How does a binder hold on to a surface where small greasy patches lie among charged side chains? It has to cover the hydrocarbon without burying polar groups that then lack a partner. That is the problem posed by this site on a universal stress protein from Nocardioides, and the binder facing it is a nanobody. All structures and changes in binding described here come from computation, and none has been measured.

The target sequence: MTVITGTDGSERAERAVTTAAGVALALGQPLVVVTVHREFGGETFGRLDEEQLMHPSEHAGAIANQSARRVVEEFPGLVAEGRAYAGKPAEGLLLAAADVDASLIVVGNRRVQGAGRVLGSIASEVTRQAPCDVYIAHTQE

The starting nanobody: QVQLVESGGGLVQAGGSLRLSCAASGFTVSSYNMYWYRQAPGKEREWVAAIWSDTGSTEYADSVKGRFTISRDNAKNTVYLQMNSLKPEDTAVYYCYVLVRRAYWGQGTQVTVSA

Here is the predicted structure of the unmutated complex.
Amino acid sequence: MTVITGTDGSERAERAVTTAAGVALALGQPLVVVTVHREFGGETFGRLDEEQLMHPSEHAGAIANQSARRVVEEFPGLVAEGRAYAGKPAEGLLLAAADVDASLIVVGNRRVQGAGRVLGSIASEVTRQAPCDVYIAHTQE
Amino acid sequence: QVQLVESGGGLVQAGGSLRLSCAASGFTVSSYNMYWYRQAPGKEREWVAAIWSDTGSTEYADSVKGRFTISRDNAKNTVYLQMNSLKPEDTAVYYCYVLVRRAYWGQGTQVTVSA
């Protein structure tokens, strides 16, 4: 059984990864950190800096692996890895969950000003379609 | 059946070198991220090194960076850990790890580094 979470490298996403790491360790299960990317007709693209010379899947993989490395060092005993998936964010998370027969998907919420919190589009879509339990992590500072 | 078999451990003096092997069967090593972990007596299991499936990019724990090298031989379906400049604190059982549909661990190979 495996815990899935996603990151785009942002501080908000990394807070959800930290929550997922704590849950995975407590369950005695591996963590997979997923970064989802887009691919345009099989061509690579990127911005003009050193990291943008990479294929989109390689860049996404680097983000996910860096996040997984951070949490394995922060949480002694945790087993974690990063993976890259192509597509839309929720679709990528669901594919990853199917690939590893996930027991849990951890997604962050999006804070909405006003009367309360609502699920963002990724969390809502994952919750609707997930083949397993979904944990909504609070990602507010 | 997915199986990982480690070998190459042993007793070595500080400053010495060892090369660990992880022979894999039941999956293709280049299709999955492959990892080395280690566990010293009385301590938590600790990540050591990783090799990324598509690119072959490698990552290392800070404690081993510059001394250890993970690599793979796709023709032999085998992953290696070259360990140089060994220190007594490297003493541990070393495990190969892969997540396919579920987690698989090798049986482990003992590395003992004497002062």

Residues are numbered sequentially along each chain, with no antibody scheme. The site spans strands carrying the target's Val79, Glu81 and Arg83, and a helix carrying its Glu58, Asn65 and Arg69. The nanobody meets it with all three CDR loops and part of its framework. Each variant is made from the baseline, the best design up to that point, and compared with it.

Q: What does N33W do in CDR1?

A: The variant is predicted to bind more weakly and is dropped. The binder's Asn33 hydrogen-bonds to the target's Glu81 and to the backbone of Gly82. Tryptophan makes neither bond and lies against the target's Asn65 instead, while the binder's Trp52 loses its own contact there. The large ring seems to trade well-placed polar bonds for surface that was already covered.

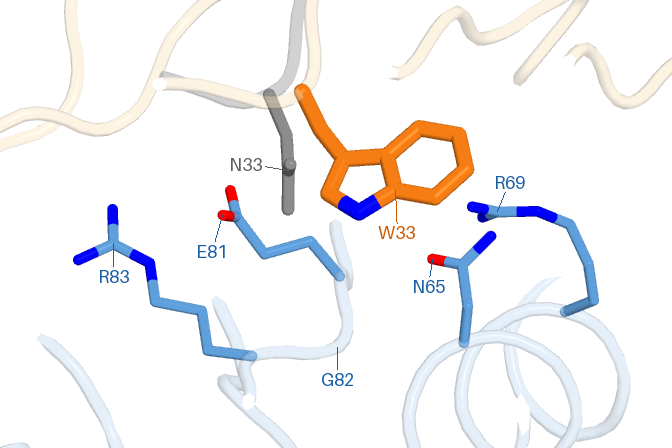
N33W near the target's Asn65, Glu81 and Gly82, with the old side chain gray, the new one orange and target residues blue. Dashes in these pictures mark polar contacts in a single prediction; the description keeps to bonds found in a majority of the models.

Q: How does Y97R fare, at the base of CDR3?

A: It ranks far worse, so tyrosine stays. The binder's Tyr97 rests against the target's Val79, as do Tyr37 and Trp105 from the framework. With arginine, no reliable arrangement of the complex emerges, so its contacts are unknown. A charge probably sits poorly in this aromatic cluster around a nonpolar side chain.

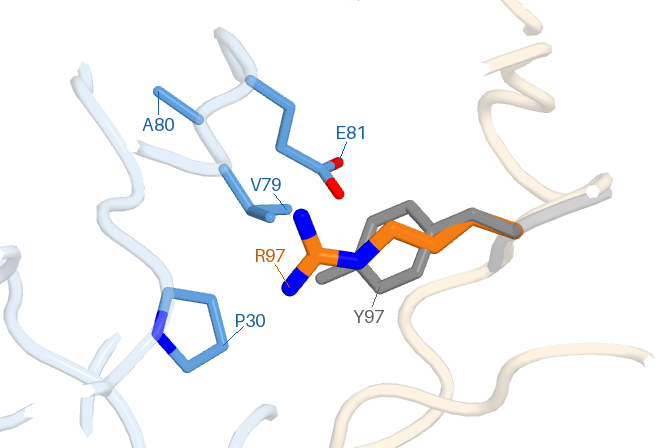
Y97R laid onto the baseline's pose, near the target's Pro30, Val79 and Glu81.

Q: What about W52R in CDR2?

A: Predicted binding is far worse, and the mutation is discarded. The binder's Trp52 lies against Asn65 on the target's helix, whereas the arginine variant cannot be placed with confidence. A flexible, charged chain is presumably a poor substitute for a broad, rigid ring.

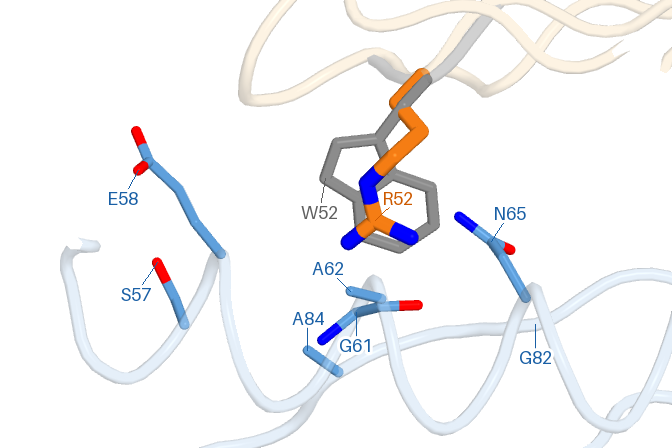
W52R laid onto the baseline's pose, near the target's Gly61, Asn65 and Gly82.

Q: What happens with D54T/T55N, further along CDR2?

A: The pair scores above the baseline and is carried forward. Binder position 54 has no lasting contact before or after, and Asn55 only grazes the target's Glu58, which Thr55 sat against. These contacts do not explain the gain, and neither mutation can be credited alone.

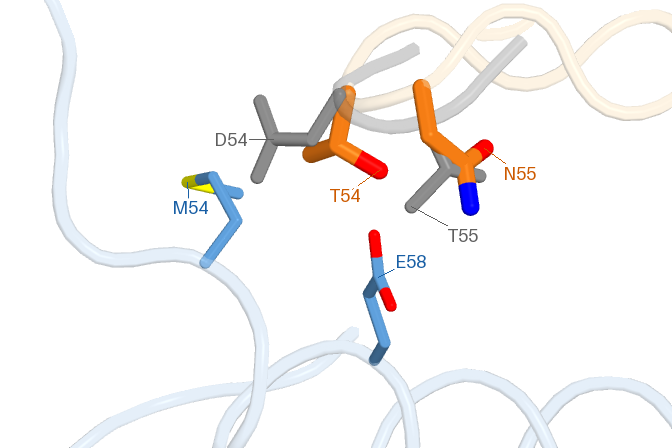
D54T/T55N beside the target's Met54 and Glu58.

Q: Both side chains are positive, so does R101K in CDR3 make a difference?

A: It is predicted to bind more tightly and joins the baseline. The binder's Arg101 hydrogen-bonds to the backbone of the target's Ala98. Lysine keeps that bond, settles against the target's Asp99 and forms a salt bridge with its Asp101. The slimmer side chain may fit this acidic corner more easily.

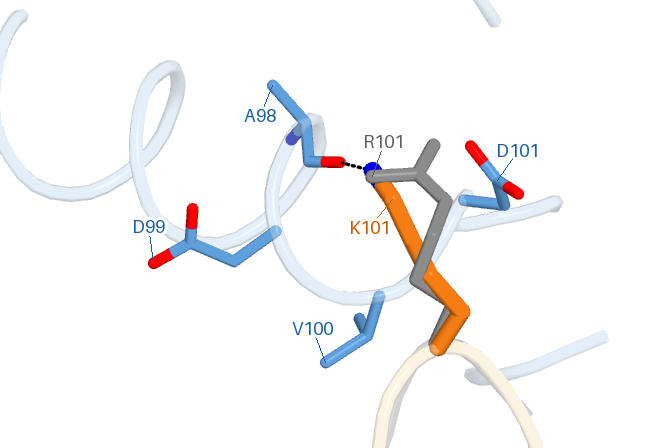
R101K beside the target's Ala98, Asp99 and Asp101.

Q: How does CDR3 take L99V/V100I?

A: The variant ranks far worse and is rejected. The binder's Leu99 touches the target's Glu81 and Val100, and its backbone hydrogen-bonds to Arg83. The binder's Val100 merely brushes the target. The variant has no dependable pose. Shortening the well-engaged leucine is a plausible cause, but this pair cannot separate the two mutations.

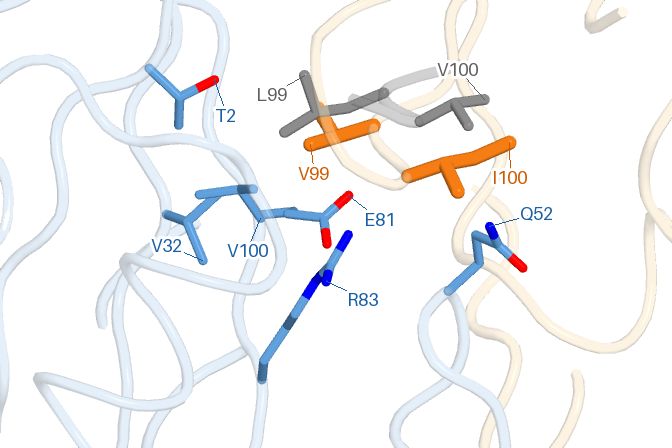
L99V/V100I near the target's Val32, Glu81, Arg83 and Val100.

Q: What if N55T restores the original residue at that position?

A: It ranks about the same, and the baseline keeps Asn55. Threonine regains fuller contact with the target's Glu58 to no evident benefit. The earlier gain therefore does not seem to need asparagine here.

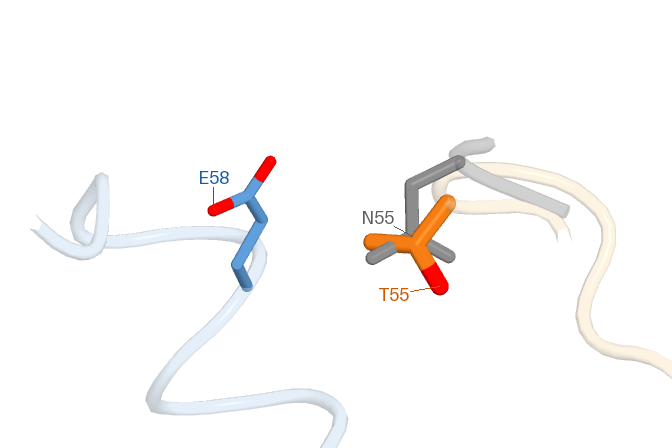
N55T next to the target's Glu58.

Q: What comes of removing a methyl group from CDR3 with A103G?

A: The variant scores below the baseline, so alanine remains. The binder's Ala103 lightly touches the target's Pro30, and glycine makes no steady contact. Losing that touch may matter, and glycine may also make the loop more flexible and costlier to hold in place.

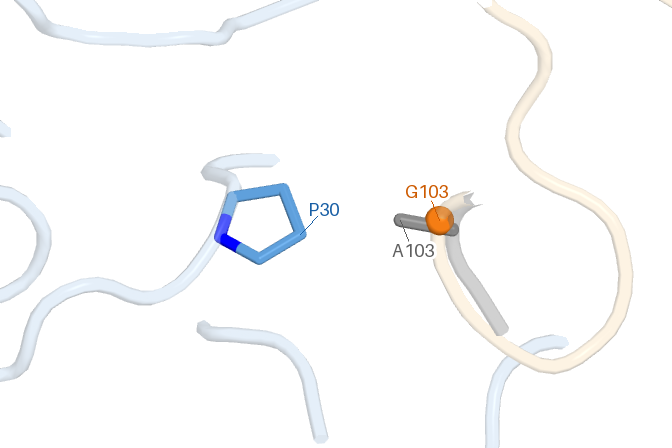
A103G next to the target's Pro30.

Q: And V100I on its own?

A: Predicted binding is essentially unchanged, and valine is retained. Like valine, isoleucine skims the target's Asp99 and Val100, though it no longer grazes Arg83. This points to L99V as the damaging half of the earlier pair. The salt bridge from the binder's Lys101 to the target's Asp101 also disappears without a clear cost, so that bridge may not be the whole reason lysine helps.

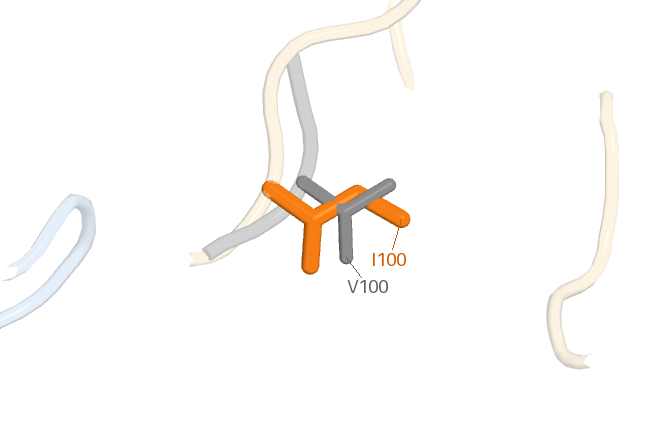
V100I, with no target residue close enough to be drawn.

Q: What does Y35F do, taking a hydroxyl out of CDR1?

A: It is predicted to bind better and enters the baseline. Both rings lie against the target's Glu81, so the contact itself is unchanged. The tyrosine shows no hydrogen bond to the target, and phenylalanine may spare the cost of burying an unpartnered hydroxyl.

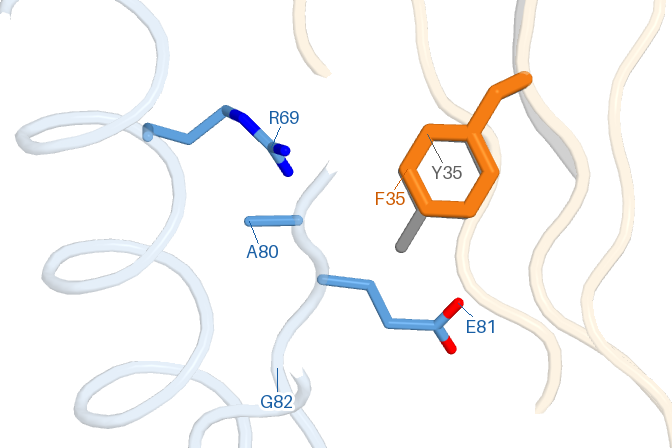
Y35F near the target's Ala80, Glu81 and Gly82.

Q: How does a larger residue fare in CDR2, with N55Y?

A: It scores level with the baseline and is not adopted. Where the binder's Asn55 just reaches the target's Glu58, tyrosine lies against His55 and Glu58 and hydrogen-bonds to Ser57. The extra contacts bring no gain, perhaps because at this edge they only replace interactions with water.

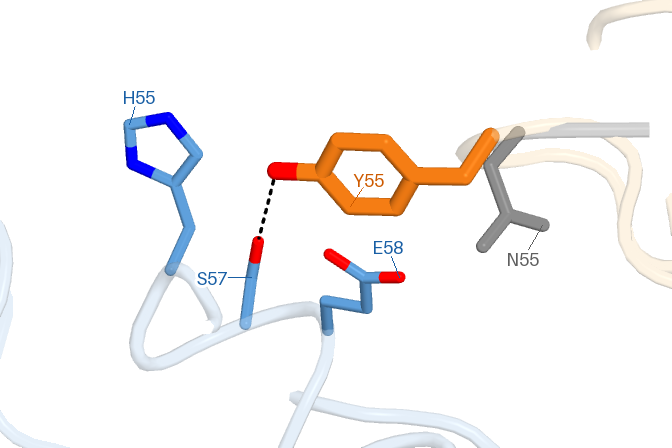
N55Y beside the target's His55, Ser57 and Glu58.

Q: What happens when T54D brings back the original aspartate?

A: The ranking hardly moves, and Thr54 stays. Threonine has no steady target contact, while aspartate grazes the target's Glu58. Elsewhere, the binder's Tyr60 gains a backbone hydrogen bond to the target's Arg69. Each half of D54T/T55N has now been reversed separately without a clear loss, leaving that pair's benefit unexplained.

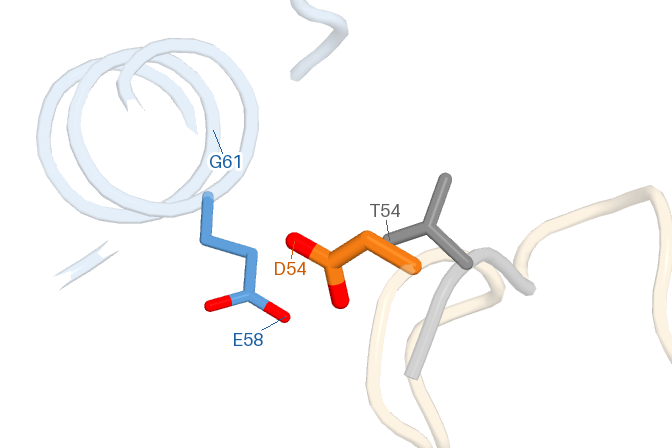
T54D near the target's Glu58 and Gly61.

Q: What is the effect of F35L/L99T?

A: The variant is predicted to bind far more weakly and is set aside. The binder's Phe35 and Leu99 both cover the target's Glu81, and with leucine and threonine in their places the docking becomes uncertain. Either mutation could be responsible, although threonine, like valine earlier, puts a shorter, beta-branched residue at position 99.

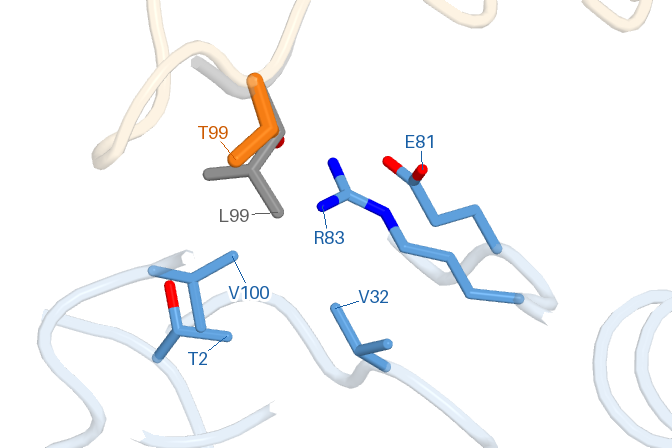
The L99T mutation laid onto the baseline's pose, near the target's Val32, Glu81, Arg83 and Val100.

Q: What does E59S do in CDR2?

A: It scores far below the baseline, so glutamate is kept. The binder's Glu59 lies along the target's Arg69. Serine makes only glancing contact with Arg69 and Glu73, and the nanobody shifts on the target. Glutamate's length and opposite charge probably help fix its position against the helix.

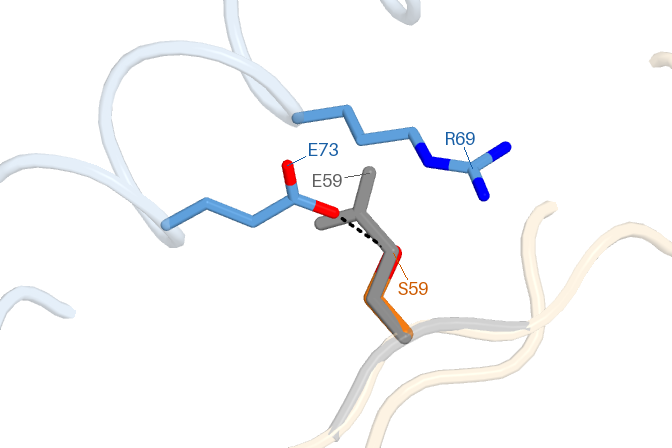
E59S by the target's Arg69 and Glu73, with the baseline binder laid onto the variant's pose.

Q: How does the small, neutral substitution W52S fare?

A: It ranks far worse, and tryptophan stays. The serine variant yields no trustworthy pose to compare with the binder's Trp52 against the target's Asn65. Since both a long charged residue and a small neutral one do badly here, the loss of the ring is the likeliest shared cause.

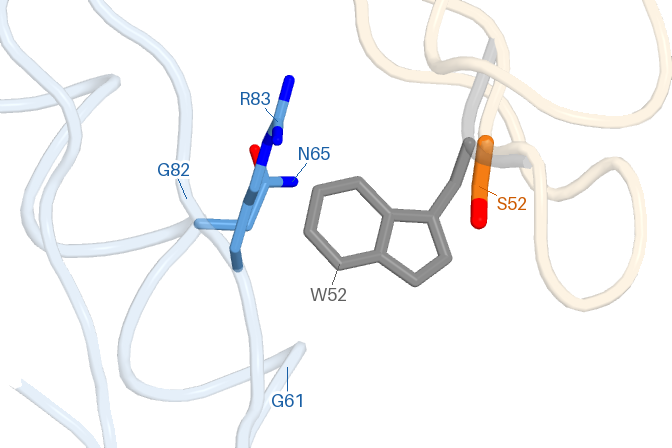
W52S laid onto the baseline's pose, near the target's Gly61, Asn65 and Gly82.

The best design overall carries Y35F/D54T/T55N/R101K. It ranks far better than the start, and its interface is predicted with confidence.

Its sequence: QVQLVESGGGLVQAGGSLRLSCAASGFTVSSYNMFWYRQAPGKEREWVAAIWSTNGSTEYADSVKGRFTISRDNAKNTVYLQMNSLKPEDTAVYYCYVLVKRAYWGQGTQVTVSA

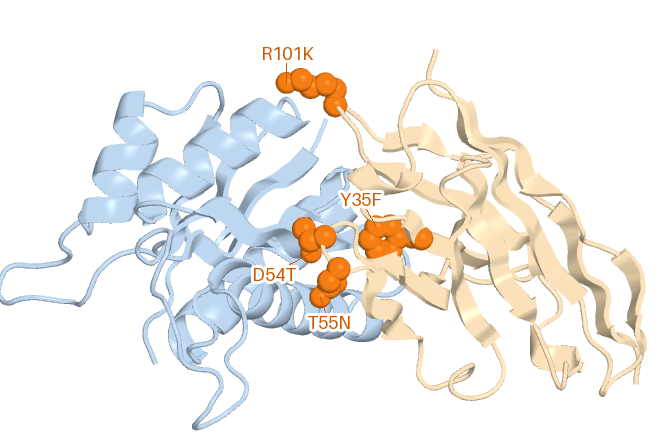
The final complex, with the target pale blue, the binder pale orange and the side chains that differ from the start as orange spheres.

The predictions favor a binder that surrounds the target's Val79 with aromatic rings, here Tyr97 together with the unvaried Tyr37 and Trp105. At the target's Glu81, they favor hydrogen bonding from Asn33, with nonpolar cover from Phe35 and Leu99. Along the target's helix, they favor tryptophan at binder position 52 against Asn65 and glutamate at 59 against Arg69. Lysine at binder position 101 is preferred to arginine beside the target's acidic corner, and alanine at 103 to glycine near its Pro30.

Binder positions 54, 55 and 100 tolerate the single substitutions tried, and added contact there brings no predicted benefit. The changes to avoid are a bulky ring at 33, a positive charge at 97, loss of the ring at 52, a short side chain at 59 and, by inference, a shorter branched residue at 99.